The starting design is a 66-residue minibinder that sits with two helices against its target, the ribosome-associated toxin RatA of the RatAB toxin-antitoxin module from Nocardiopsis aegyptia.

Target sequence: MPTVTTSHTSGASPEEVWEALLDSESYAGYMDEVREIKVISWEGDRRVSRWSVLLKGSELEWEEEESIDTARKRIDFHQTEGDLAYFTGYWQVTAVPEGTNAQLHVEFDIGIPMMSDMLNPVAARALEDNSQAILRRLGTRARDASEVGK

Starting design: SAPRMIYRFNKLLGGFKGQQTEKIDYALEQGIINEEQKAELLKEVEAEAAVIDAVFYVKLAEYLAQ

In silico complex, binder last:
């Protein structure tokens, strides 16, 4: 099962990064990679969201169930319905000496079994590029929100 | 199902072509290649995509015959 792990360290505080991470419906306003996110339901630590992202010009859509652990600053997620056959992973926010590291880990199956050897590396690189951009924009947003709040 | 696999494949093939086009555009912007070299590389991307497309439909037919 192919996996992609990416991370980004920013100067924002863990709390600022965590708040930006949770505000997923705002992503489309400042991330070119995200077309739309809609929170369908949110009850306690369980959230259901529908995502639409642009992957190298192609739209990828899915719905995911999220388990939110505020004490750990972690979100575990898995696709319940979507364009890929399998999509699961986690976001992890961690305090570091330079500020805050945000990590995104995904495991996926493209659902074209006869083409997986050829297409898995292509899909993995595209997901890695998008994930890195998303994490960078998240860190910038968290920093900017902190500056505005003074 | 075959319609769903075709749908997924077309999205991924579009992503492949976009990925290569971005690399080519960046190389041109950085002065690594010129416009003539860009045109040749874009032709190679289309040729590779056509091969991948043909391979997909052959493999899909074999998969469905089982």
């Amino acid at each position: 099962m192919p996996t992609v792990t990416t991370s980004h360290t920013s100067g924002a505080s863990p709390e600022e990064v965590w708040e930006a991470l949770l505000d997923s419906e705002s992503y489309a306003g400042y991330m070119d990679e995200v077309r739309e996110i809609k929170v369908i339901s949110w009850e306690g630590d369980r959230r259901v969201s529908r995502w639409s992202v642009l992957l190298k010009g192609s739209e990828l859509e899915w719905e995911e169930e999220e388990s939110i652990d505020t004490a750990r600053k972690r979100i575990d997620f898995h696709q319940t319905e979507g364009d890929l056959a399998y999509f699961t992973g986690y976001w992890q926010v961690t305090a570091v000496p330079e500020g805050t590291n945000a990590q995104l880990h995904v495991e996926f199956d493209i659902g074209i079994p006869m083409m997986s050897d050829m297409l898995n590396p292509v899909a993995a690189r595209a997901l890695e590029d998008n994930s890195q951009a998303i994490l960078r924009r998240l860190g910038t947003r968290a920093r900017d929100a902190s500056e505005v709040g003074k | 199902s075959a319609p769903r696999m075709i749908y997924r494949f077309n999205k991924l093939l579009g992503g492949f072509k976009g990925q290569q086009t971005e690399k080519i555009d960046y190389a041109l912007e950085q002065g690594i290649i010129n416009e003539e070299q860009k045109a040749e590389l874009l032709k190679e991307v289309e040729a590779e995509a056509a091969v991948i497309d043909a391979v997909f439909y052959v493999k899909l037919a074999e998969y469905l015959a089982q």

On the binder's first helix, Arg4, Tyr7, Arg8 and Lys11 gather around target Gly82 and Asp83. Binder Phe9, Leu12 and Phe16 meet a nonpolar patch formed by target Ile110, Leu119 and Val122, while binder Gln19 and Glu22 reach target Lys56. The second helix, from Ile52 to Tyr63, lies along the methionine-rich target segment from Ile112 to Met118. All structures and outcomes here are computed predictions, untested by experiment.

In round 1, Gln19Tyr+Phe56Ile results in a large loss of predicted affinity. In the starting design, binder Gln19 rests against target Lys56, and binder Phe56 against target Ile112 and Met115. The variant cannot be placed reliably. Isoleucine may cover the nonpolar loop less well than a ring does, but either edit could be responsible.

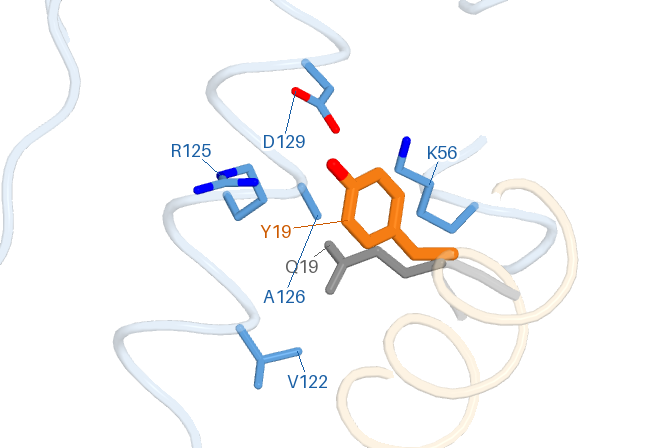
Gln19Tyr overlaid on the earlier pose, with the old side chain gray, the new one orange, and target residues including Lys56, Val122 and Arg125 blue. Dashes in these pictures mark polar contacts in a single prediction; the text goes by what most predictions agree on, which may be fewer bonds.

Round 2 builds Lys59Met+Tyr63Trp from the working design, still the starting sequence, and the variant is the weaker predicted binder. Binder Lys59 and Tyr63 originally lie against target Met114 and Pro113, respectively. More hydrophobic replacements might seem suited to these partners, but no dependable pose emerges to show what goes amiss.

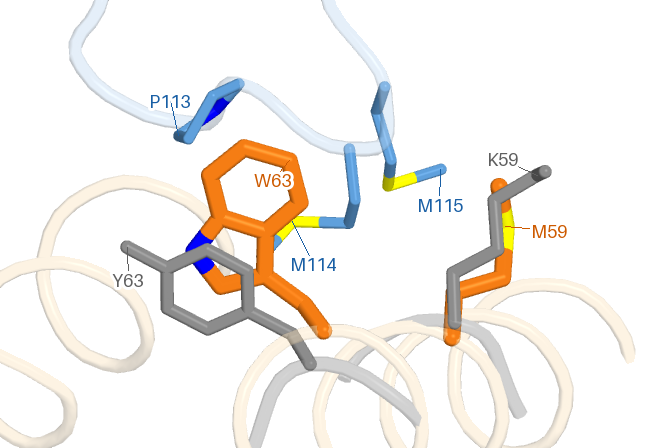
Lys59Met+Tyr63Trp beside target Pro113, Met114 and Met115.

With Tyr7Leu+Leu12Asn in round 3, predicted binding goes down sharply. Before the edits, binder Tyr7 leans on target Asp83, and binder Leu12 on target Ile110 and Leu119. The new arrangement is uncertain. Burying a polar amide in that nonpolar patch is a plausible cost, though its effect is not separated from the loss of the tyrosine.

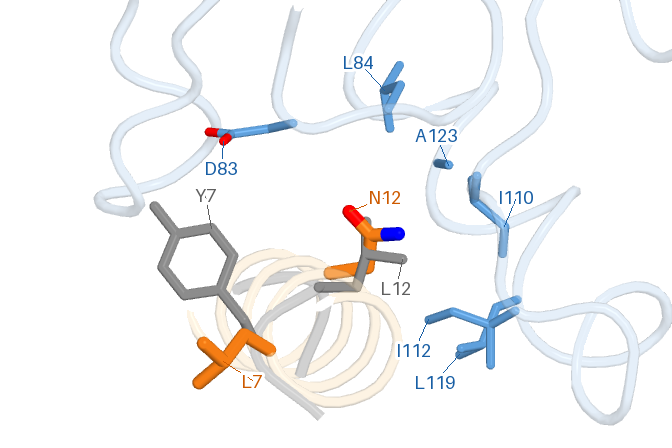
Tyr7Leu+Leu12Asn overlaid on the earlier pose, with target Asp83, Ile110 and Leu119.

As a result of Leu12Phe in round 4, predicted affinity is neither gained nor lost. The ring keeps target Leu119 and trades Ile110 for Val122. Elsewhere, binder Phe9 and Leu60 lose their packing, and binder Gly15 loses its backbone hydrogen bond to target Ser58. The patch appears to accept a larger nonpolar residue without net benefit, and the edit is not kept.

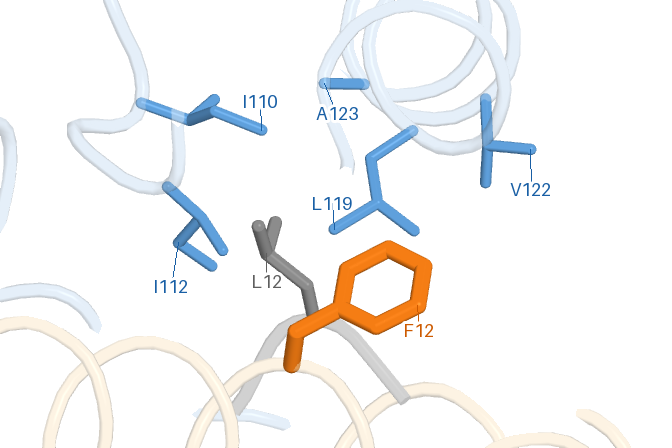
Leu12Phe among target Ile110, Leu119 and Val122.

The Phe9Gln variant of round 5 is predicted to be a much weaker binder than the working design. Binder Phe9 normally contacts target Leu119, and with glutamine there is no trustworthy pose. This single edit suggests that the position needs nonpolar bulk, whether to cover the target or to support the binder's own fold.

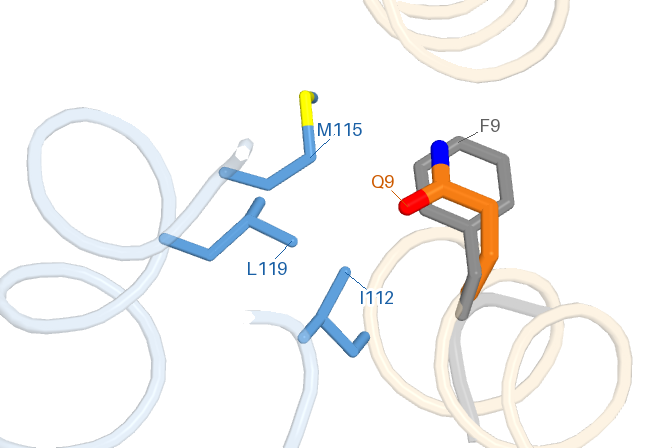
Phe9Gln overlaid on the earlier pose, with target Ile112, Met115 and Leu119.

When Lys11Arg+Phe56Ala is made in round 6, modelled binding falls steeply. Binder Lys11 forms a salt bridge with target Asp83 and hydrogen bonds with target Ser58 and Glu59. Arginine keeps the charge in a different shape, while alanine removes the ring that covers target Ile112 and Met115. The variant has no reliable placement, and the cost cannot be divided between the edits.

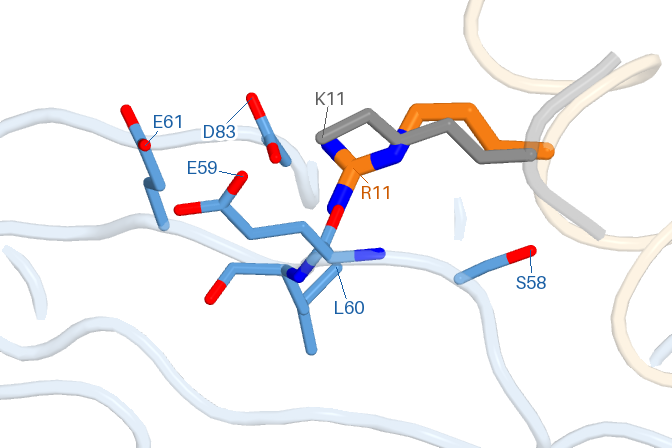
Lys11Arg overlaid on the earlier pose, with target Ser58, Glu59 and Asp83.

In round 7, Tyr7Arg+Leu12Phe brings no clear gain or loss of predicted affinity. Binder Arg7 gives up the tyrosine's contact with target Asp83 and finds no stable partner, despite its complementary charge. Binder Phe12 now meets target Leu84, Ile110 and Ala123, leaving Leu119. Both positions seem to have some latitude, and the working design is unchanged.

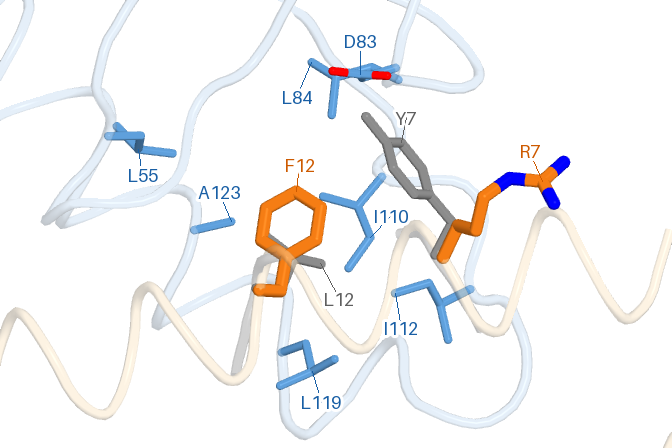
Tyr7Arg+Leu12Phe with target Asp83, Leu84, Ile110 and Ala123.

Round 8 builds Arg8Ile+Gln19Leu from the working design, and the variant is the stronger predicted binder. Binder Ile8 forfeits the arginine's hydrogen bonds to the backbone of target Asp83 and Gly111, and nestles against Asp83 and Ile112. Binder Leu19 contacts target Lys56, as the glutamine does. Binder Arg4 gains a hydrogen bond to the target Asp83 backbone and binder Met5 reaches target Ile112, while binder Tyr7, Phe9 and Leu12 lose some packing. Compact nonpolar side chains may be cheaper to bury at these sites, although neither edit is tested alone. Both are carried forward.

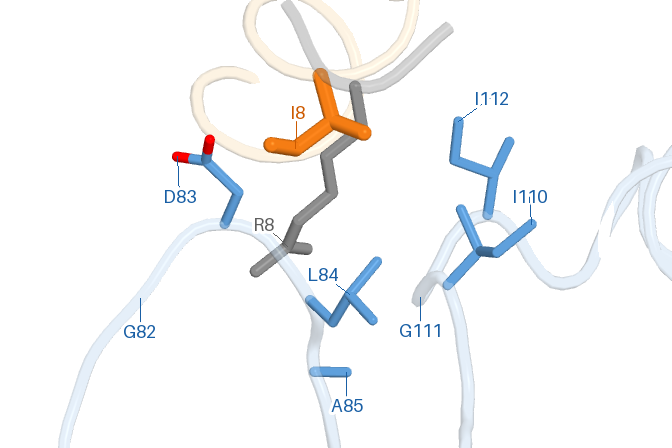
Arg8Ile beside target Asp83, Gly111 and Ile112.

With Ile8Leu+Phe16Pro in round 9, predicted binding drops greatly. In the working design, binder Ile8 contacts target Asp83 and Ile112, and binder Phe16 only grazes target Lys56. The variant's pose is unresolved. Proline lacks the backbone hydrogen that a helix needs and may disrupt the first helix, but the altered branching at position 8 could also matter.

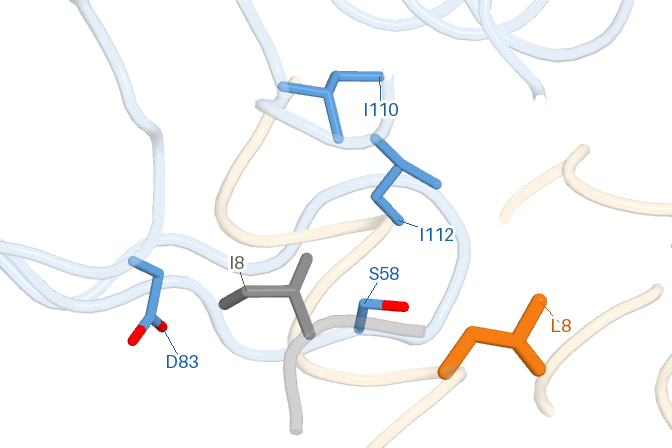
Ile8Leu overlaid on the earlier pose, with target Asp83, Ile110 and Ile112.

As a result of Gly15Val in round 10, a large amount of predicted affinity is gained. The binder's glycine merely skims target Lys56, Gly57 and Ser58. Valine fits against target Leu55, Lys56 and Val122, and its backbone hydrogen bonds to Ser58. It probably fills a hollow between the target's strand and helix that glycine leaves empty. Binder Tyr7 and Phe9 also regain target Asp83 and Leu119, respectively, although some packing on target Ile112 and Met114 is lost. Val15 joins the working design.

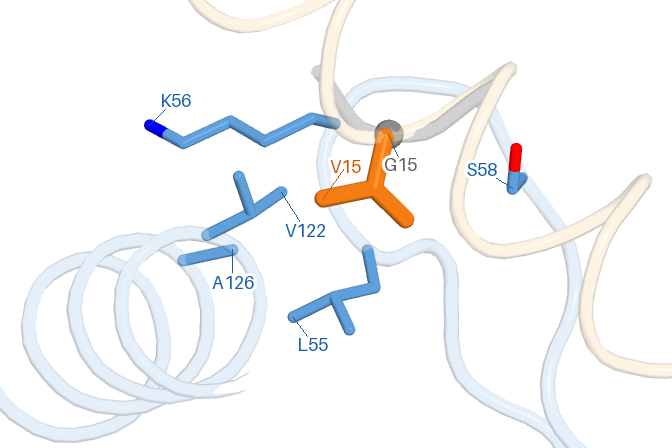
Gly15Val with target Leu55, Lys56, Ser58 and Val122, the old binder overlaid on the new pose.

The Asn34Asp variant of round 11 is predicted to be neither stronger nor weaker than the working design. This binder loop position has no persistent target contact with either residue, so the added charge probably has little to act on. The edit is set aside.

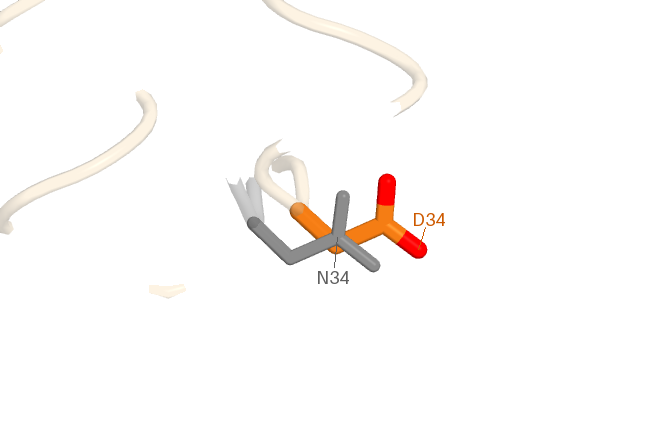
Asn34Asp, with no target residue near enough to draw.

When Val55Trp is made in round 12, modelled binding stays put. Binder Val55 touches target Met115, whereas tryptophan touches Met118. One methionine contact replaces another, which may explain why the extra bulk earns nothing. Valine stays.

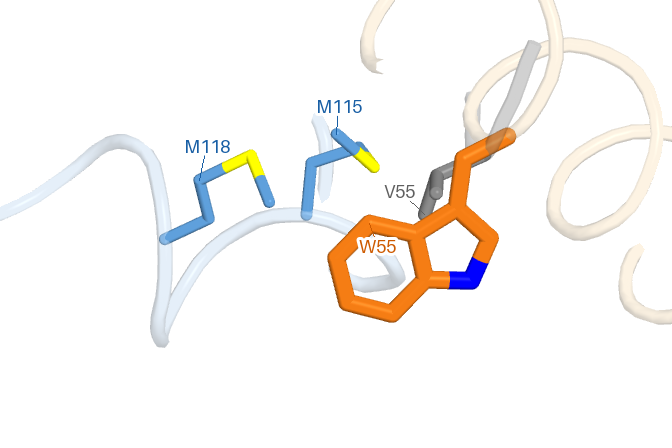
Val55Trp beside target Met115 and Met118.

In round 13, Phe56Asp causes a heavy loss of predicted affinity. The binder's ring spans target Ile112 and Met115, but aspartate scarcely reaches Met115. Binder Met5 and Lys59 also lose target Met114, and binder Val55 loses target Met115. A short, charged side chain appears to loosen the hold on this whole hydrophobic loop.

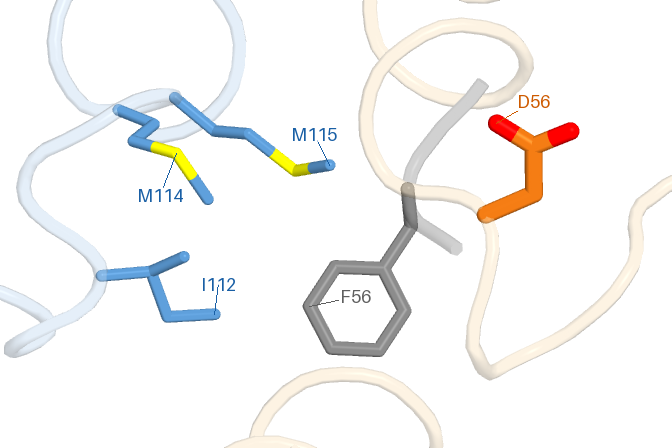
Phe56Asp facing target Ile112, Met114 and Met115.

Round 14 builds Ala47Glu+Tyr57Trp from the working design, and predicted binding is about equally strong. Neither position on the binder's second helix steadily engages the target, before or after. Binder Leu19 picks up target Ala126 without evident benefit, and the edits are not retained.

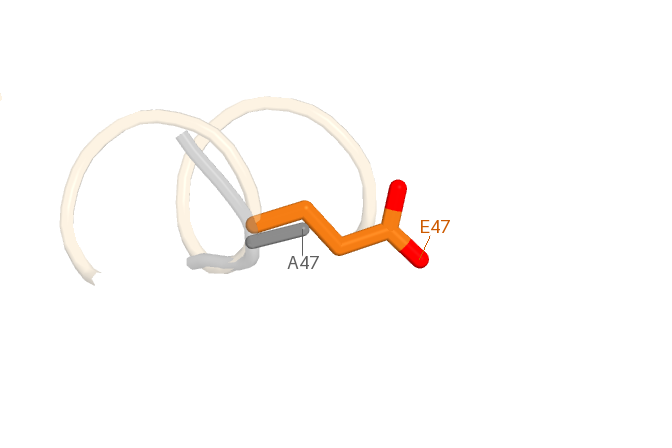
Ala47Glu, with no target residue within drawing range.

With Gly18Glu in round 15, predicted binding holds level. Binder Glu18 settles against target Lys56, which the glycine hardly meets. Meanwhile target Asp83 loses its salt bridge to binder Lys11 and its hydrogen bond to binder Tyr7. The changes may offset each other, and glycine is kept.

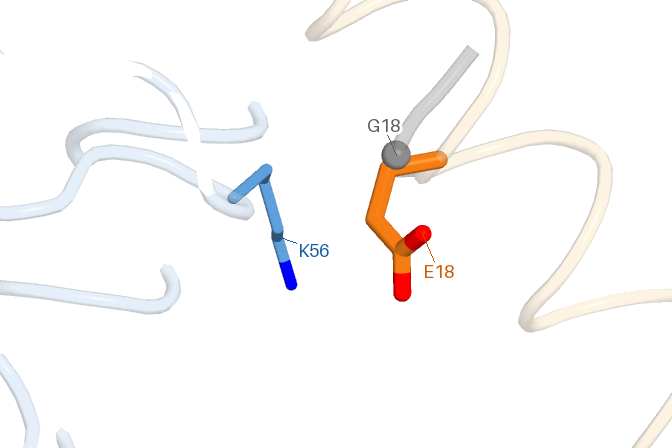
Gly18Glu next to target Lys56.

As a result of Gly14Leu+Glu22Asp in round 16, computed affinity is essentially unchanged. Binder Leu14, like the glycine, only brushes target Lys56 and Ser58. Binder Asp22 preserves the salt bridge to target Lys56 but not the glutamate's packing, suggesting that a shorter acid can serve. Binder Leu19 gains target Ala126, and binder Val15 loses its hydrogen bond to target Ser58. Neither edit is adopted.

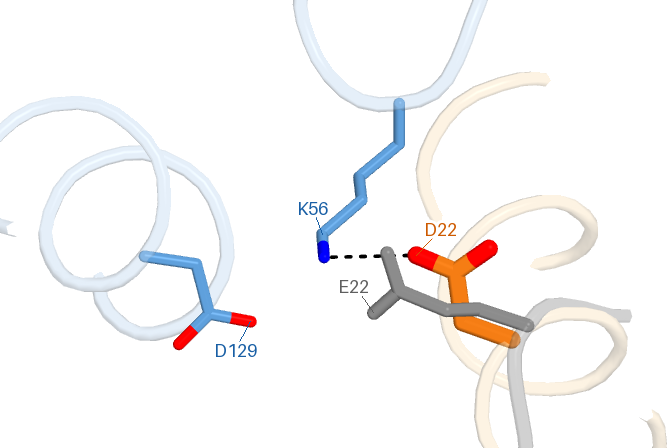
Glu22Asp with target Lys56 and Asp129.

The Phe56Lys variant of round 17 is a weaker predicted binder than the working design. The new lysine loses target Ile112 and makes only glancing contact with Met115, although binder Phe9, Lys59 and Leu60 gain contacts on that loop. The loss is smaller than with aspartate, perhaps because lysine's long aliphatic stem is less out of place among methionines.

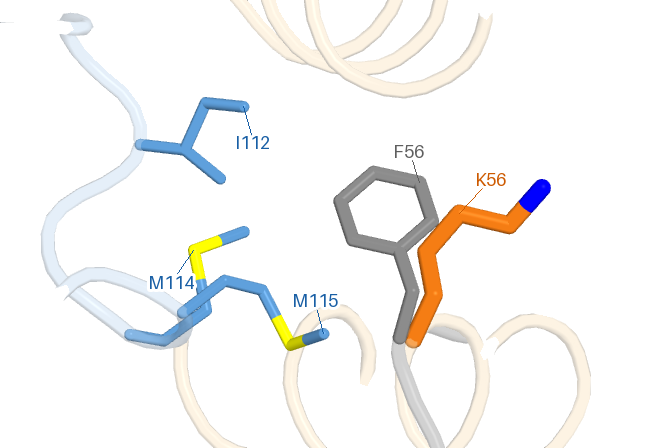
Phe56Lys facing target Ile112, Met114 and Met115.

When Ile8Tyr+Glu22Gly is made in round 18, predicted binding goes far down. Binder Tyr8 adds target Leu84 and Ala85 to the isoleucine's contacts, but binder Arg4 loses its hydrogen bond to target Asp83, and binder Lys11 its packing on target Glu59 and Asp83. Binder Gly22 abandons the salt bridge to target Lys56. Crowding by the ring, the missing charge pair and a more flexible helix could each contribute.

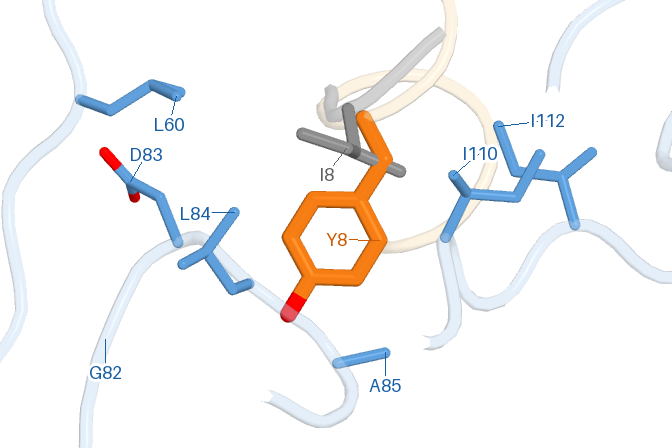
Ile8Tyr among target Asp83, Leu84, Ala85 and Ile112.

In round 19, Val15Glu+Leu60Ile results in a large loss of predicted affinity. Binder Val15 sits against target Leu55, Lys56 and Val122, whereas binder Leu60 is only marginally in contact with target Met114. The variant yields no credible pose. A charge in the largely nonpolar site at position 15 is the likelier cause, though it is not isolated.

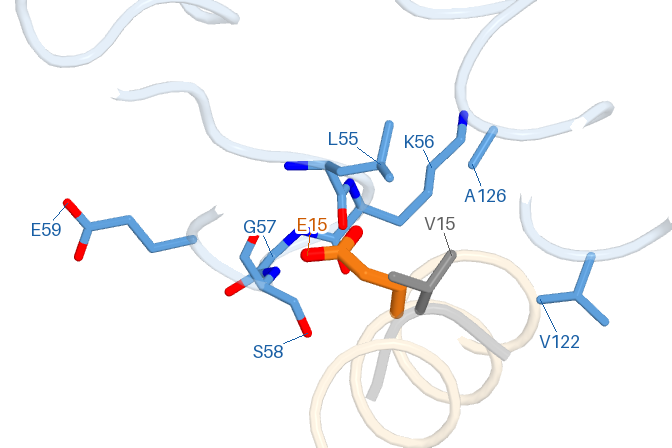
Val15Glu overlaid on the earlier pose, with target Leu55, Lys56 and Val122.

The best design overall carries Arg8Ile+Gly15Val+Gln19Leu. It is predicted to bind far better than the starting design, and its interface is modelled with confidence.

Final design: SAPRMIYIFNKLLGVFKGLQTEKIDYALEQGIINEEQKAELLKEVEAEAAVIDAVFYVKLAEYLAQ

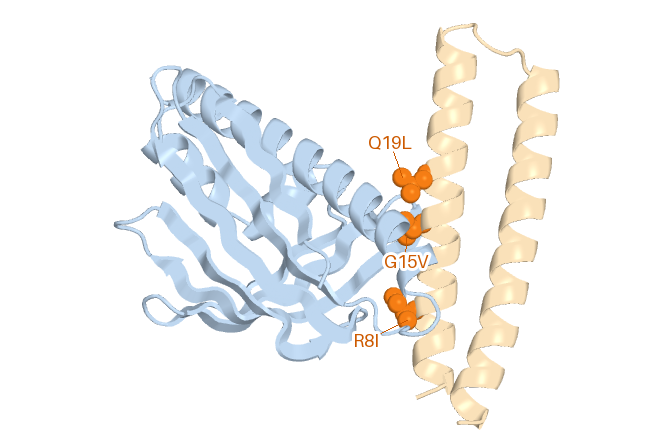
The whole final complex, with the target pale blue, the binder pale orange and the side chains that differ from the start as orange spheres.

The predictions favor a binder whose first helix presents well-fitted nonpolar side chains to RatA. The clearest preference is for valine over glycine at binder position 15, against target Leu55, Lys56 and Val122. Binder Ile8 and Leu19 are favored as a pair. Facing the patch around target Leu119, binder position 9 prefers phenylalanine to glutamine, and position 12 accepts leucine or phenylalanine. On the second helix, the predictions favor keeping binder Phe56 over target Ile112 and Met115, with binder Ile52, Val55, Lys59 and Tyr63 lining the same methionine-rich segment.

Polar contacts flank this core in the favored model: binder Arg4 bonds to the target backbone from Gly82 to Leu84, binder Lys11 pairs with target Asp83, and an acid at binder position 22 pairs with target Lys56, though none is tested by a single edit. The predictions argue against a charge of either sign at binder position 56. With less certainty, because the edits come in pairs, they also disfavor smaller side chains there, polar or charged residues at positions 12 and 15, proline within the first helix, and tyrosine at position 8 or 19. Extra bulk at binder positions 14, 18 and 55, and edits away from the interface, bring no predicted gain.